# Designing a minibinder against ribosome maturation factor RimM

The target is ribosome maturation factor RimM from a Chloroflexota bacterium.

Target sequence: MSLNNIPDDHILVGIVSGVRGLKGELKIRSFSDVNDRFNVGNSIYINGQNYQIVSNSNSSKGIIVRLEGINNREIAENLIGKNLTIKHLDFKLDSGMYFHHQLIGINVYDIHEDFLGEIVEIIETGSNDVYVIHLQNFTDILIPALSEYIKSVDLLKNRMIIDLNDSLNTRM

Starting binder: PESLPDLLAKFAEKTRQFFAERGVRRFRDLSDEDKRRLRDLADELDAAIERNFGPPPSPPRRVRN

The two are predicted to dock like this:
Amino acid sequence: MSLNNIPDDHILVGIVSGVRGLKGELKIRSFSDVNDRFNVGNSIYINGQNYQIVSNSNSSKGIIVRLEGINNREIAENLIGKNLTIKHLDFKLDSGMYFHHQLIGINVYDIHEDFLGEIVEIIETGSNDVYVIHLQNFTDILIPALSEYIKSVDLLKNRMIIDLNDSLNTRM
Amino acid sequence: PESLPDLLAKFAEKTRQFFAERGVRRFRDLSDEDKRRLRDLADELDAAIERNFGPPPSPPRRVRN
Repeated sequence: MSLNNIPDDHILVGIVSGVRGLKGELKIRSFSDVNDRFNVGNSIYINGQNYQIVSNSNSSKGIIVRLEGINNREIAENLIGKNLTIKHLDFKLDSGMYFHHQLIGINVYDIHEDFLGEIVEIIETGSNDVYVIHLQNFTDILIPALSEYIKSVDLLKNRMIIDLNDSLNTRM
Repeated sequence: PESLPDLLAKFAEKTRQFFAERGVRRFRDLSDEDKRRLRDLADELDAAIERNFGPPPSPPRRVRN
């Protein structure tokens, strides 16, 4: 993993691990747990420049992509070792959708704006993810990602507000 | 029929008991096997919600594309 050069408003999603062929295909080591991160049509950043993914393949040897504007091996080779990132703003295009990495470390408050803790893990399911929140009393609680609990998410302020209704009040 | 608050209260109680039975307070201190068992509990909640109310909306976790 590259150690630096991730803008404050970006999220690391992978690294260029190599190249394949003569057409500028890139081998990607993914750090993302989002299944469709590298689908055709998505955009990613390398060195502050935005590129659209124009082809992909996934095999036992990893993820291979081709980026618009990266059309030969020599240009692709210059990208080896570089971070692939996305912007937080790209996440806001789909209301109510957030990446795993945007939520890990987010500060969690109750509806009275009292600080509760931070998200430290996300348990993935087929439908509703479950947030693992490390509380100030050094215990973890599990909160399903449902509108019954999650009232707002503000990635710019690194803040989530949840309603600890009667089903969870005994934990506090 | 079970209400959503009832399903959520059962889930909260099951997860509380899960940690207590294993003598741990943090998710990261669970074994990989126990982490998988918690995923099973979350899947059971999903299934119960779907039986009573239909498929839930997309979770606030990923960009739809």

Every structure and every effect on binding described here is a computed prediction rather than a measurement.

## Helix 1 and the loops

Q: What do F19W in helix 1, F27M in the connecting loop and R61I in the tail do to the starting binder?

A: They are predicted to impair binding severely. Binder Phe19 rests on the target's Leu142, which the larger Trp only grazes, and binder Thr15 leaves that leucine too. Met27 preserves the old contacts, but uncharged Ile61 cannot keep the salt bridge to the target's Glu124. The start remains the current lead.

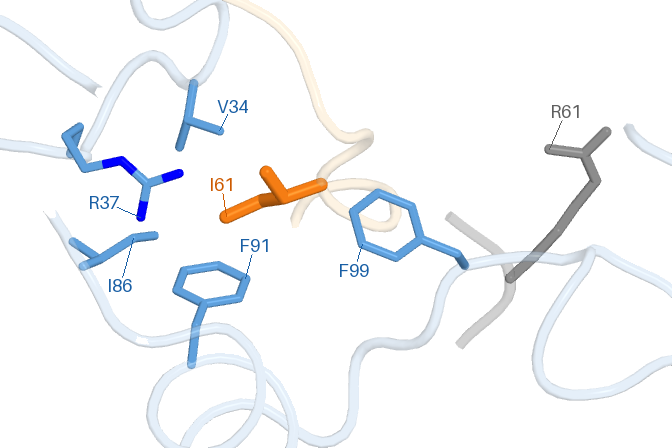
R61I near target Phe91 and Phe99, with the old binder laid onto the new pose, the old side chain gray, the new one orange and target residues blue. Only one of the repeated predictions is pictured each time, with dashes for its possible hydrogen bonds; the description keeps to bonds found in a majority of the models.

Q: How does the lead fare with P5Q and L8H in helix 1 and P60T in the tail?

A: It becomes a much poorer predicted binder. Binder Leu8 lies against the target's Leu146, Glu148 and Tyr149. His8 hydrogen-bonds to Tyr149 but leaves the other two, perhaps a bad trade for a nonpolar fit. Thr60 swaps the target's Tyr98 for Tyr131, while Gln5 stays peripheral.

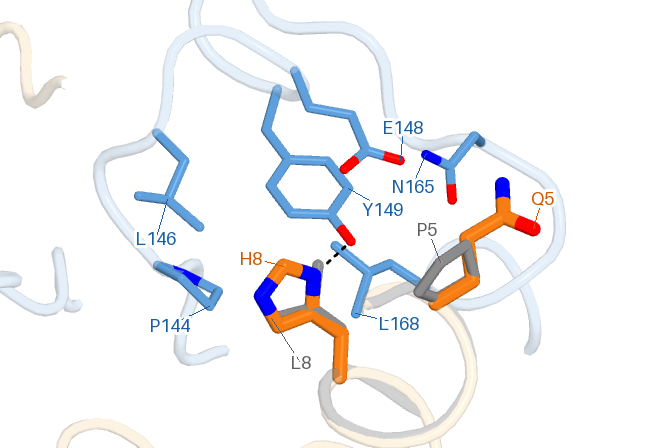
L8H and P5Q near target Leu146, Glu148 and Tyr149, with the old binder overlaid on the new pose.

Q: What follows from A9D and F18V in helix 1 with D43N in helix 2?

A: This step is predicted to improve binding. Where binder Ala9 simply touches the target's Ser167, Asp9 accepts a hydrogen bond. Val18, like the Phe before it, has no lasting target contact, and Asn43 only brushes the target's loop around Thr125. The new bond may help, though no substitution is isolated. All three carry forward in the new current lead.

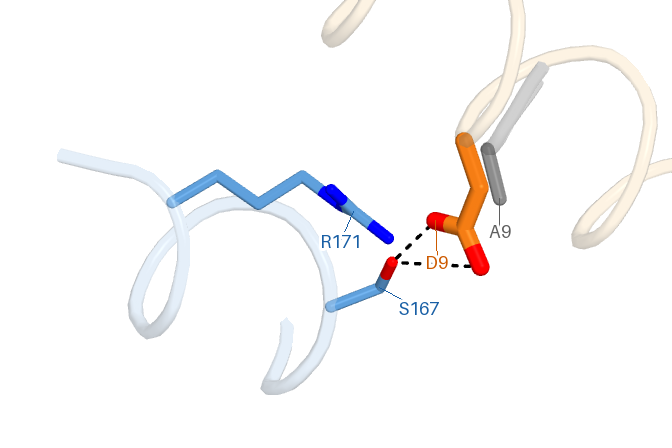
A9D beside target Ser167 and Arg171.

Q: What happens with L8H and F19K in helix 1 and N65I at the tail's tip?

A: The variant is a far poorer predicted binder, and it cannot be placed reliably on the target. In the lead, binder Leu8 and Phe19 cover the target's Leu146 and Leu142, and Asn65 meets its His100. Polar or charged side chains over those leucines are a plausible cause.

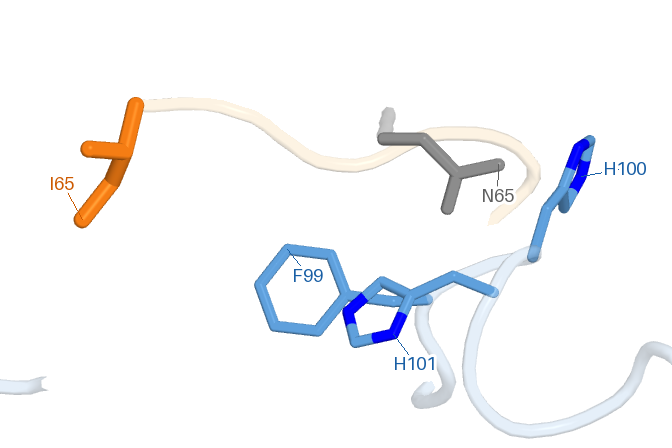
N65I near target Phe99 and His100, with the variant laid onto the earlier design's pose.

Q: How do L8I and A12I in helix 1 and A42M in helix 2 affect the lead?

A: Together they are predicted to impair binding heavily. Ile12 reaches the target's Ile141 and Leu168, and Met42 its Ile123, Thr125 and Val130, all of which the alanines at most skim. However, Ile8 trades target Leu146 for Pro144, and binder Phe11 loses target Val130. The added bulk may displace contacts that matter more.

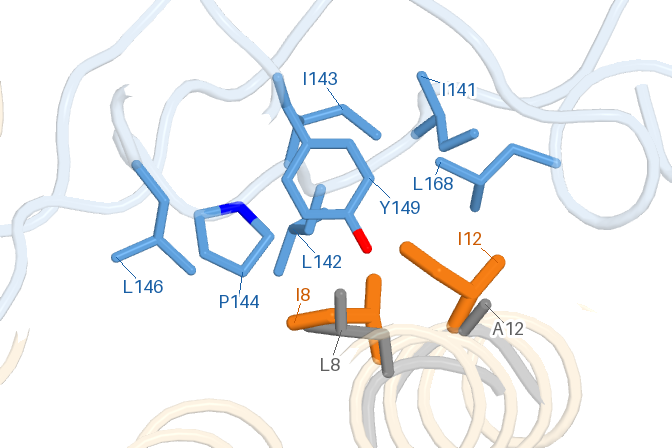
L8I and A12I among target Ile141, Pro144, Leu146, Tyr149 and Leu168.

Q: What comes of F19L, F27L and the tail substitution V63N?

A: A much poorer predicted binder results. The lead's Phe19 spans the target's Thr139, Asp140 and Leu142, whereas Leu19 just brushes Asp140, suggesting that hydrophobicity without the ring's reach is insufficient. Leu27 exchanges target Glu121 for Leu142, and polar Asn63 lets go of target Phe99.

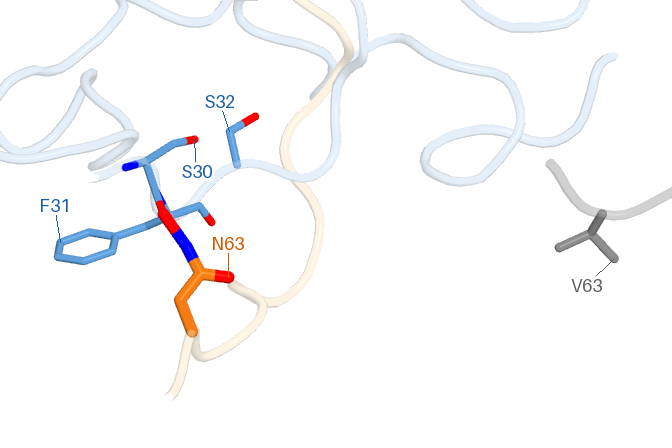
V63N near target Ser30, Phe31 and Ser32, with the old binder overlaid on the new pose.

## The connecting loop and the tail

Q: What is the effect of R16E in helix 1 with R25N and R26Q in the connecting loop?

A: Predicted binding is about unchanged, so the lead stays. Glu16 replaces a like-charge encounter with the target's Arg171 by a salt bridge. Asn25 loses target Asn137 and Phe138 but keeps the backbone hydrogen bond to Asp140, and Gln26 still touches target His134. Gains and losses may cancel.

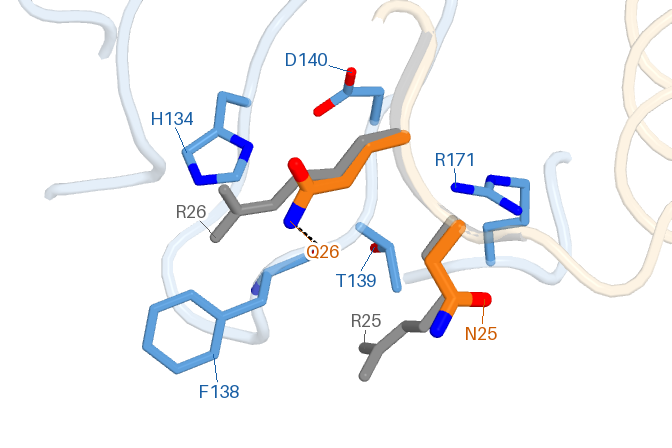
R25N and R26Q by target His134, Phe138, Thr139 and Asp140, with the old binder overlaid on the new pose.

Q: Where do E13R in helix 1 and R61K and V63A in the tail leave the design?

A: Predicted binding stays roughly level. Arg13 gives up the salt bridge to the target's Arg171, and the smaller Ala63 hardly reaches target Phe99. Neither Arg61 in this lead nor Lys61 holds the target steadily. The lost contacts appear dispensable here.

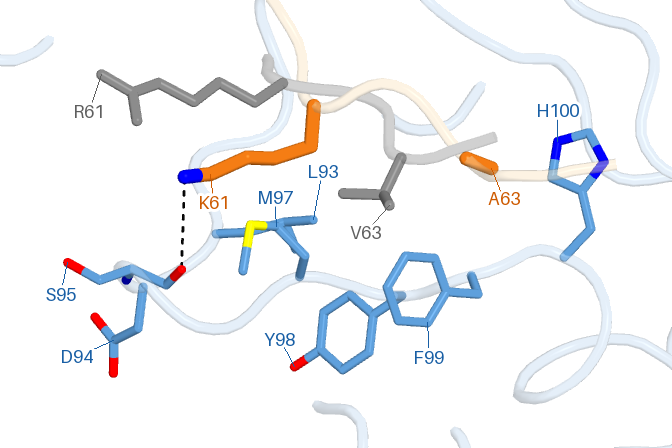
V63A and R61K near target Met97, Tyr98 and Phe99, with the old binder overlaid on the new pose.

Q: What do F19M, A42G in helix 2 and R64L in the tail produce?

A: They yield a far poorer predicted binder, which docks differently. Flexible Met19 keeps none of the ring's hold on the target's Thr139, Asp140 and Leu142. Gly42 retains only a faint touch on target Thr125 and may loosen its helix. Leu64 loses an already marginal contact with target Phe99.

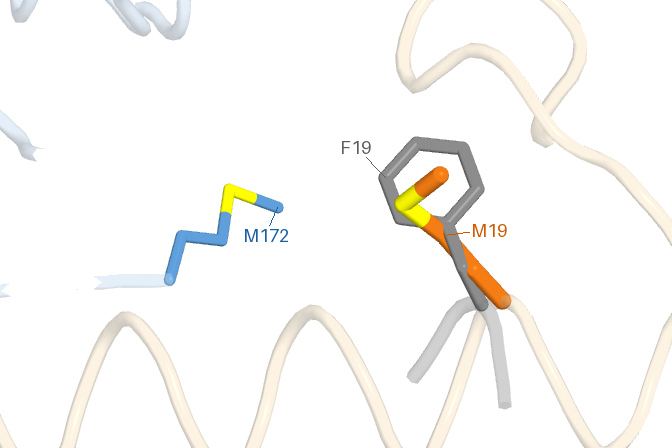
F19M with target Met172, with the old binder overlaid on the new pose.

Q: How does F19L fare alongside R26K and F27Q in the connecting loop?

A: The combination is predicted to impair binding greatly, and no dependable bound arrangement emerges. It removes both the binder ring on the target's Leu142 and the one on its Val132 and Glu121, probably costing nonpolar coverage. Lys26 keeps the charge of the arginine that lies against target His134.

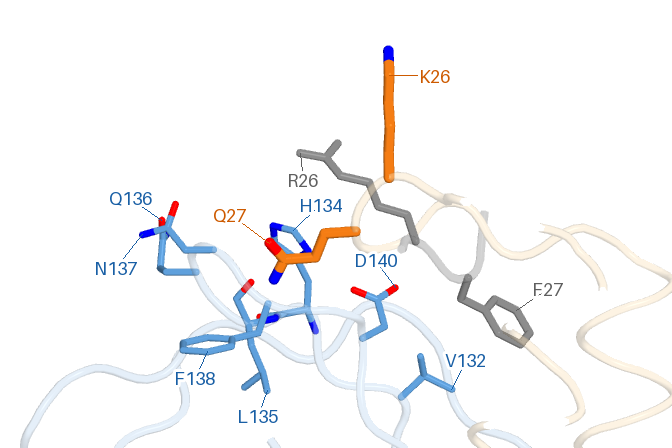
R26K and F27Q near target Val132, His134 and Asp140, with the variant laid onto the earlier design's pose.

## Helix 2 and the tail

Q: What happens when helix 2 takes A42F and L45A, and the tail V63I?

A: The design is a poorer predicted binder. Phe42 occupies the target's Val130, Leu142 and Pro144, exactly the residues that binder Phe11 now loses, so the rings seem to compete. Ala45 no longer reaches target Pro144. Ile63 adds contacts with target Phe91, Met97 and Tyr98, but the step loses overall.

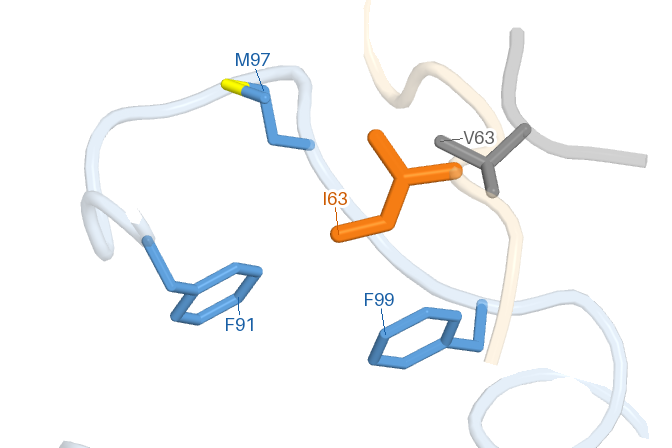
V63I beside target Phe91, Met97 and Phe99, with the old binder overlaid on the new pose.

Q: What does R26N do together with R64F and N65H in the tail?

A: The step makes little difference to predicted binding. Asn26 adds hydrogen bonds to the target's His134, Phe138 and Asp140. Phe64 settles against target Met97 and Phe99, and His65 bonds to target Glu124. Meanwhile binder Phe19 slips off target Thr139 and Asp140, which may offset these gains.

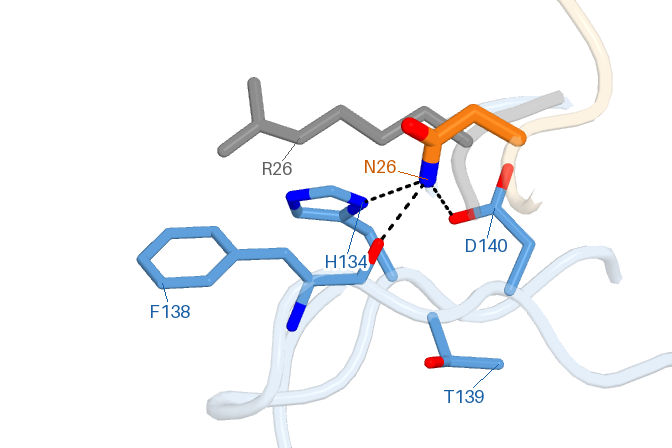
R26N among target His134, Phe138, Thr139 and Asp140.

Q: How does the lead respond to D9H in helix 1 with V63W and R64Y in the tail?

A: It is a comparable predicted binder. His9 drops the hydrogen bond to the target's Ser167, so that bond looks nonessential. Trp63 moves from target Phe99 to Met97, while Tyr64 takes over Phe99, keeping that hydrophobic surface covered.

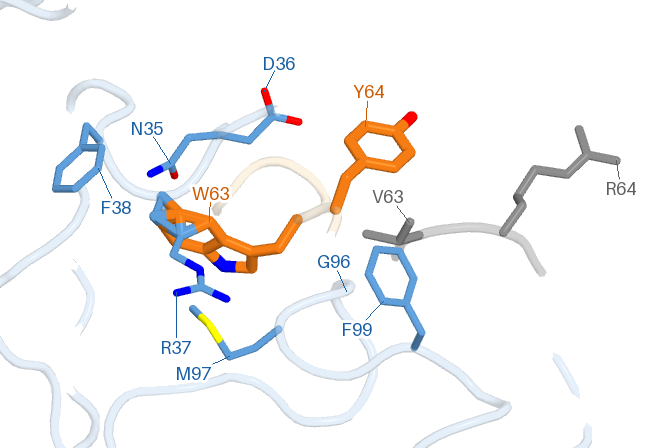
V63W and R64Y near target Met97 and Phe99, with the old binder overlaid on the new pose.

Q: What if V63W is combined with A42F and L45F in helix 2?

A: The result is a much poorer predicted binder. Phe42 presses on the target's Ile123, Thr125, Val130 and Leu142, and Phe45 extends from Pro144 to Leu146, but binder Leu38 loses target Leu142. Trp63, here on target Ile11 and Met97, is tolerated in the previous step, which points to crowding by the helix rings.

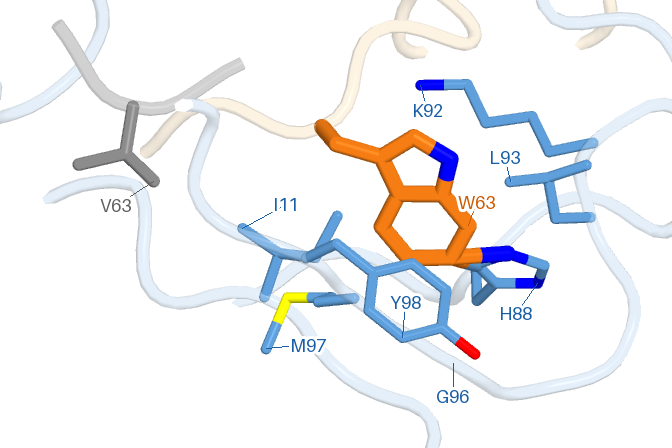
V63W near target Ile11 and Met97, with the old binder overlaid on the new pose.

Q: What is the outcome of L8Q in helix 1 with R64Q and N65G in the tail?

A: These substitutions are predicted to impair binding. Gln8 keeps the target's Tyr149 but loses Leu146, as His and Ile do in the earlier modelled complexes. Gln64 and Gly65 release target Phe99 and His100. Both tail positions tolerate other changes, so the missing leucine is the likelier cause.

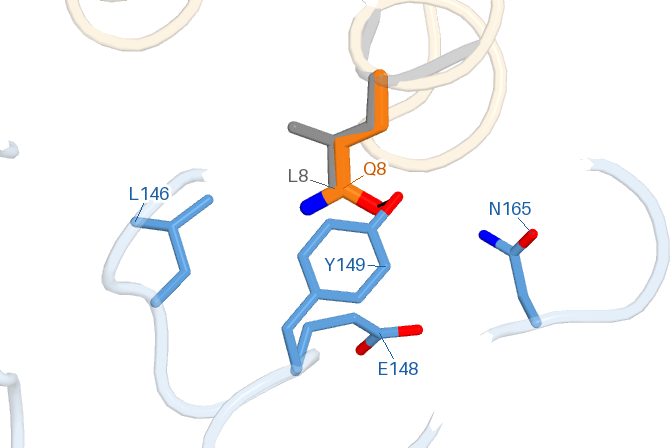
L8Q by target Leu146, Glu148 and Tyr149, with the old binder overlaid on the new pose.

Q: What do E50T in helix 2 and P56L and P60A in the tail bring?

A: They give a better predicted binder. The lead's Glu50 and Pro56 have no stable target contact, and Pro60 only skims target Ser127. Now Thr50 brushes Ser127, and Leu56 lies on target Leu146 with a backbone hydrogen bond to Asn128. Ala60 nestles against target Tyr98, Tyr131 and Ile150, its backbone bonding to Tyr131. Replacing proline frees a backbone NH and relaxes the chain, which may let the tail settle, though no single substitution can be credited. All three are kept.

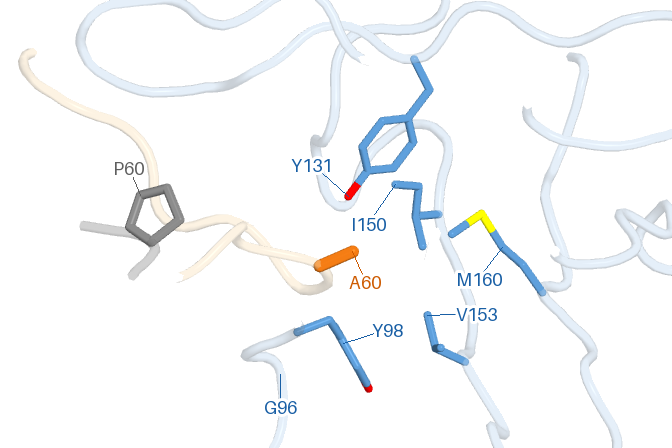
P60A among target Tyr98, Tyr131 and Ile150.

## The interface as a whole

The best design carries A9D, F18V, D43N, E50T, P56L and P60A. It is a better predicted binder than the start, with a confidently modelled interface.

Final sequence: PESLPDLLDKFAEKTRQVFAERGVRRFRDLSDEDKRRLRDLANELDAAITRNFGPLPSPARRVRN

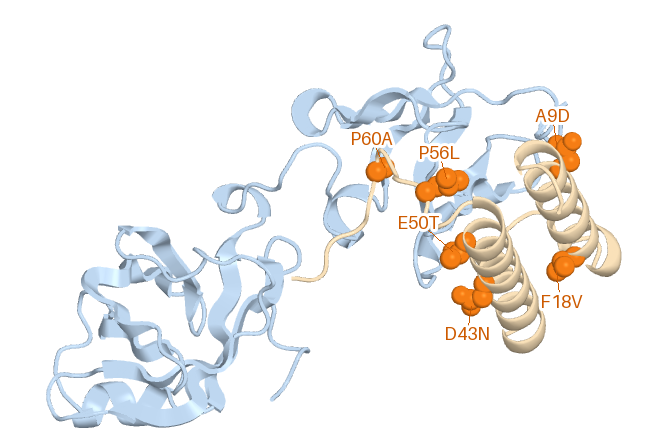
The final complex, with the target pale blue, the binder pale orange and side chains that differ from the start as orange spheres.

The predictions favor a closely fitted hydrophobic center, with binder Phe11, Thr15, Phe19, Leu38, Ala42 and Leu45 covering the target's Val130, Leu142 and Pro144. They favor phenylalanine at 19 and leucine at 8, beside target Tyr149. Every variant replacing either is a poorer predicted binder, though always with other substitutions present.

In the connecting loop, the backbone of binder residues 25 and 27 bonds to target Asp140, and positions 25 and 26 accept neutral polar side chains. Phe27 covers target Val132, but it only ever changes alongside Phe19, so its own importance is uncertain. On helix 2, binder Asp46 supplies hydrogen bonds to the target's Gly126–Asn128 loop.

For the tail, the predictions favor Leu56 and Ala60 over prolines, in a chain that pairs its backbone with target Tyr98 and Tyr131 and brings binder Arg62 to target Glu124 and Asp129. They disfavor glycine or bulky residues at binder position 42, resizing Leu45 alongside a bulky 42, and added contacts that push Phe11 or Leu38 off the target.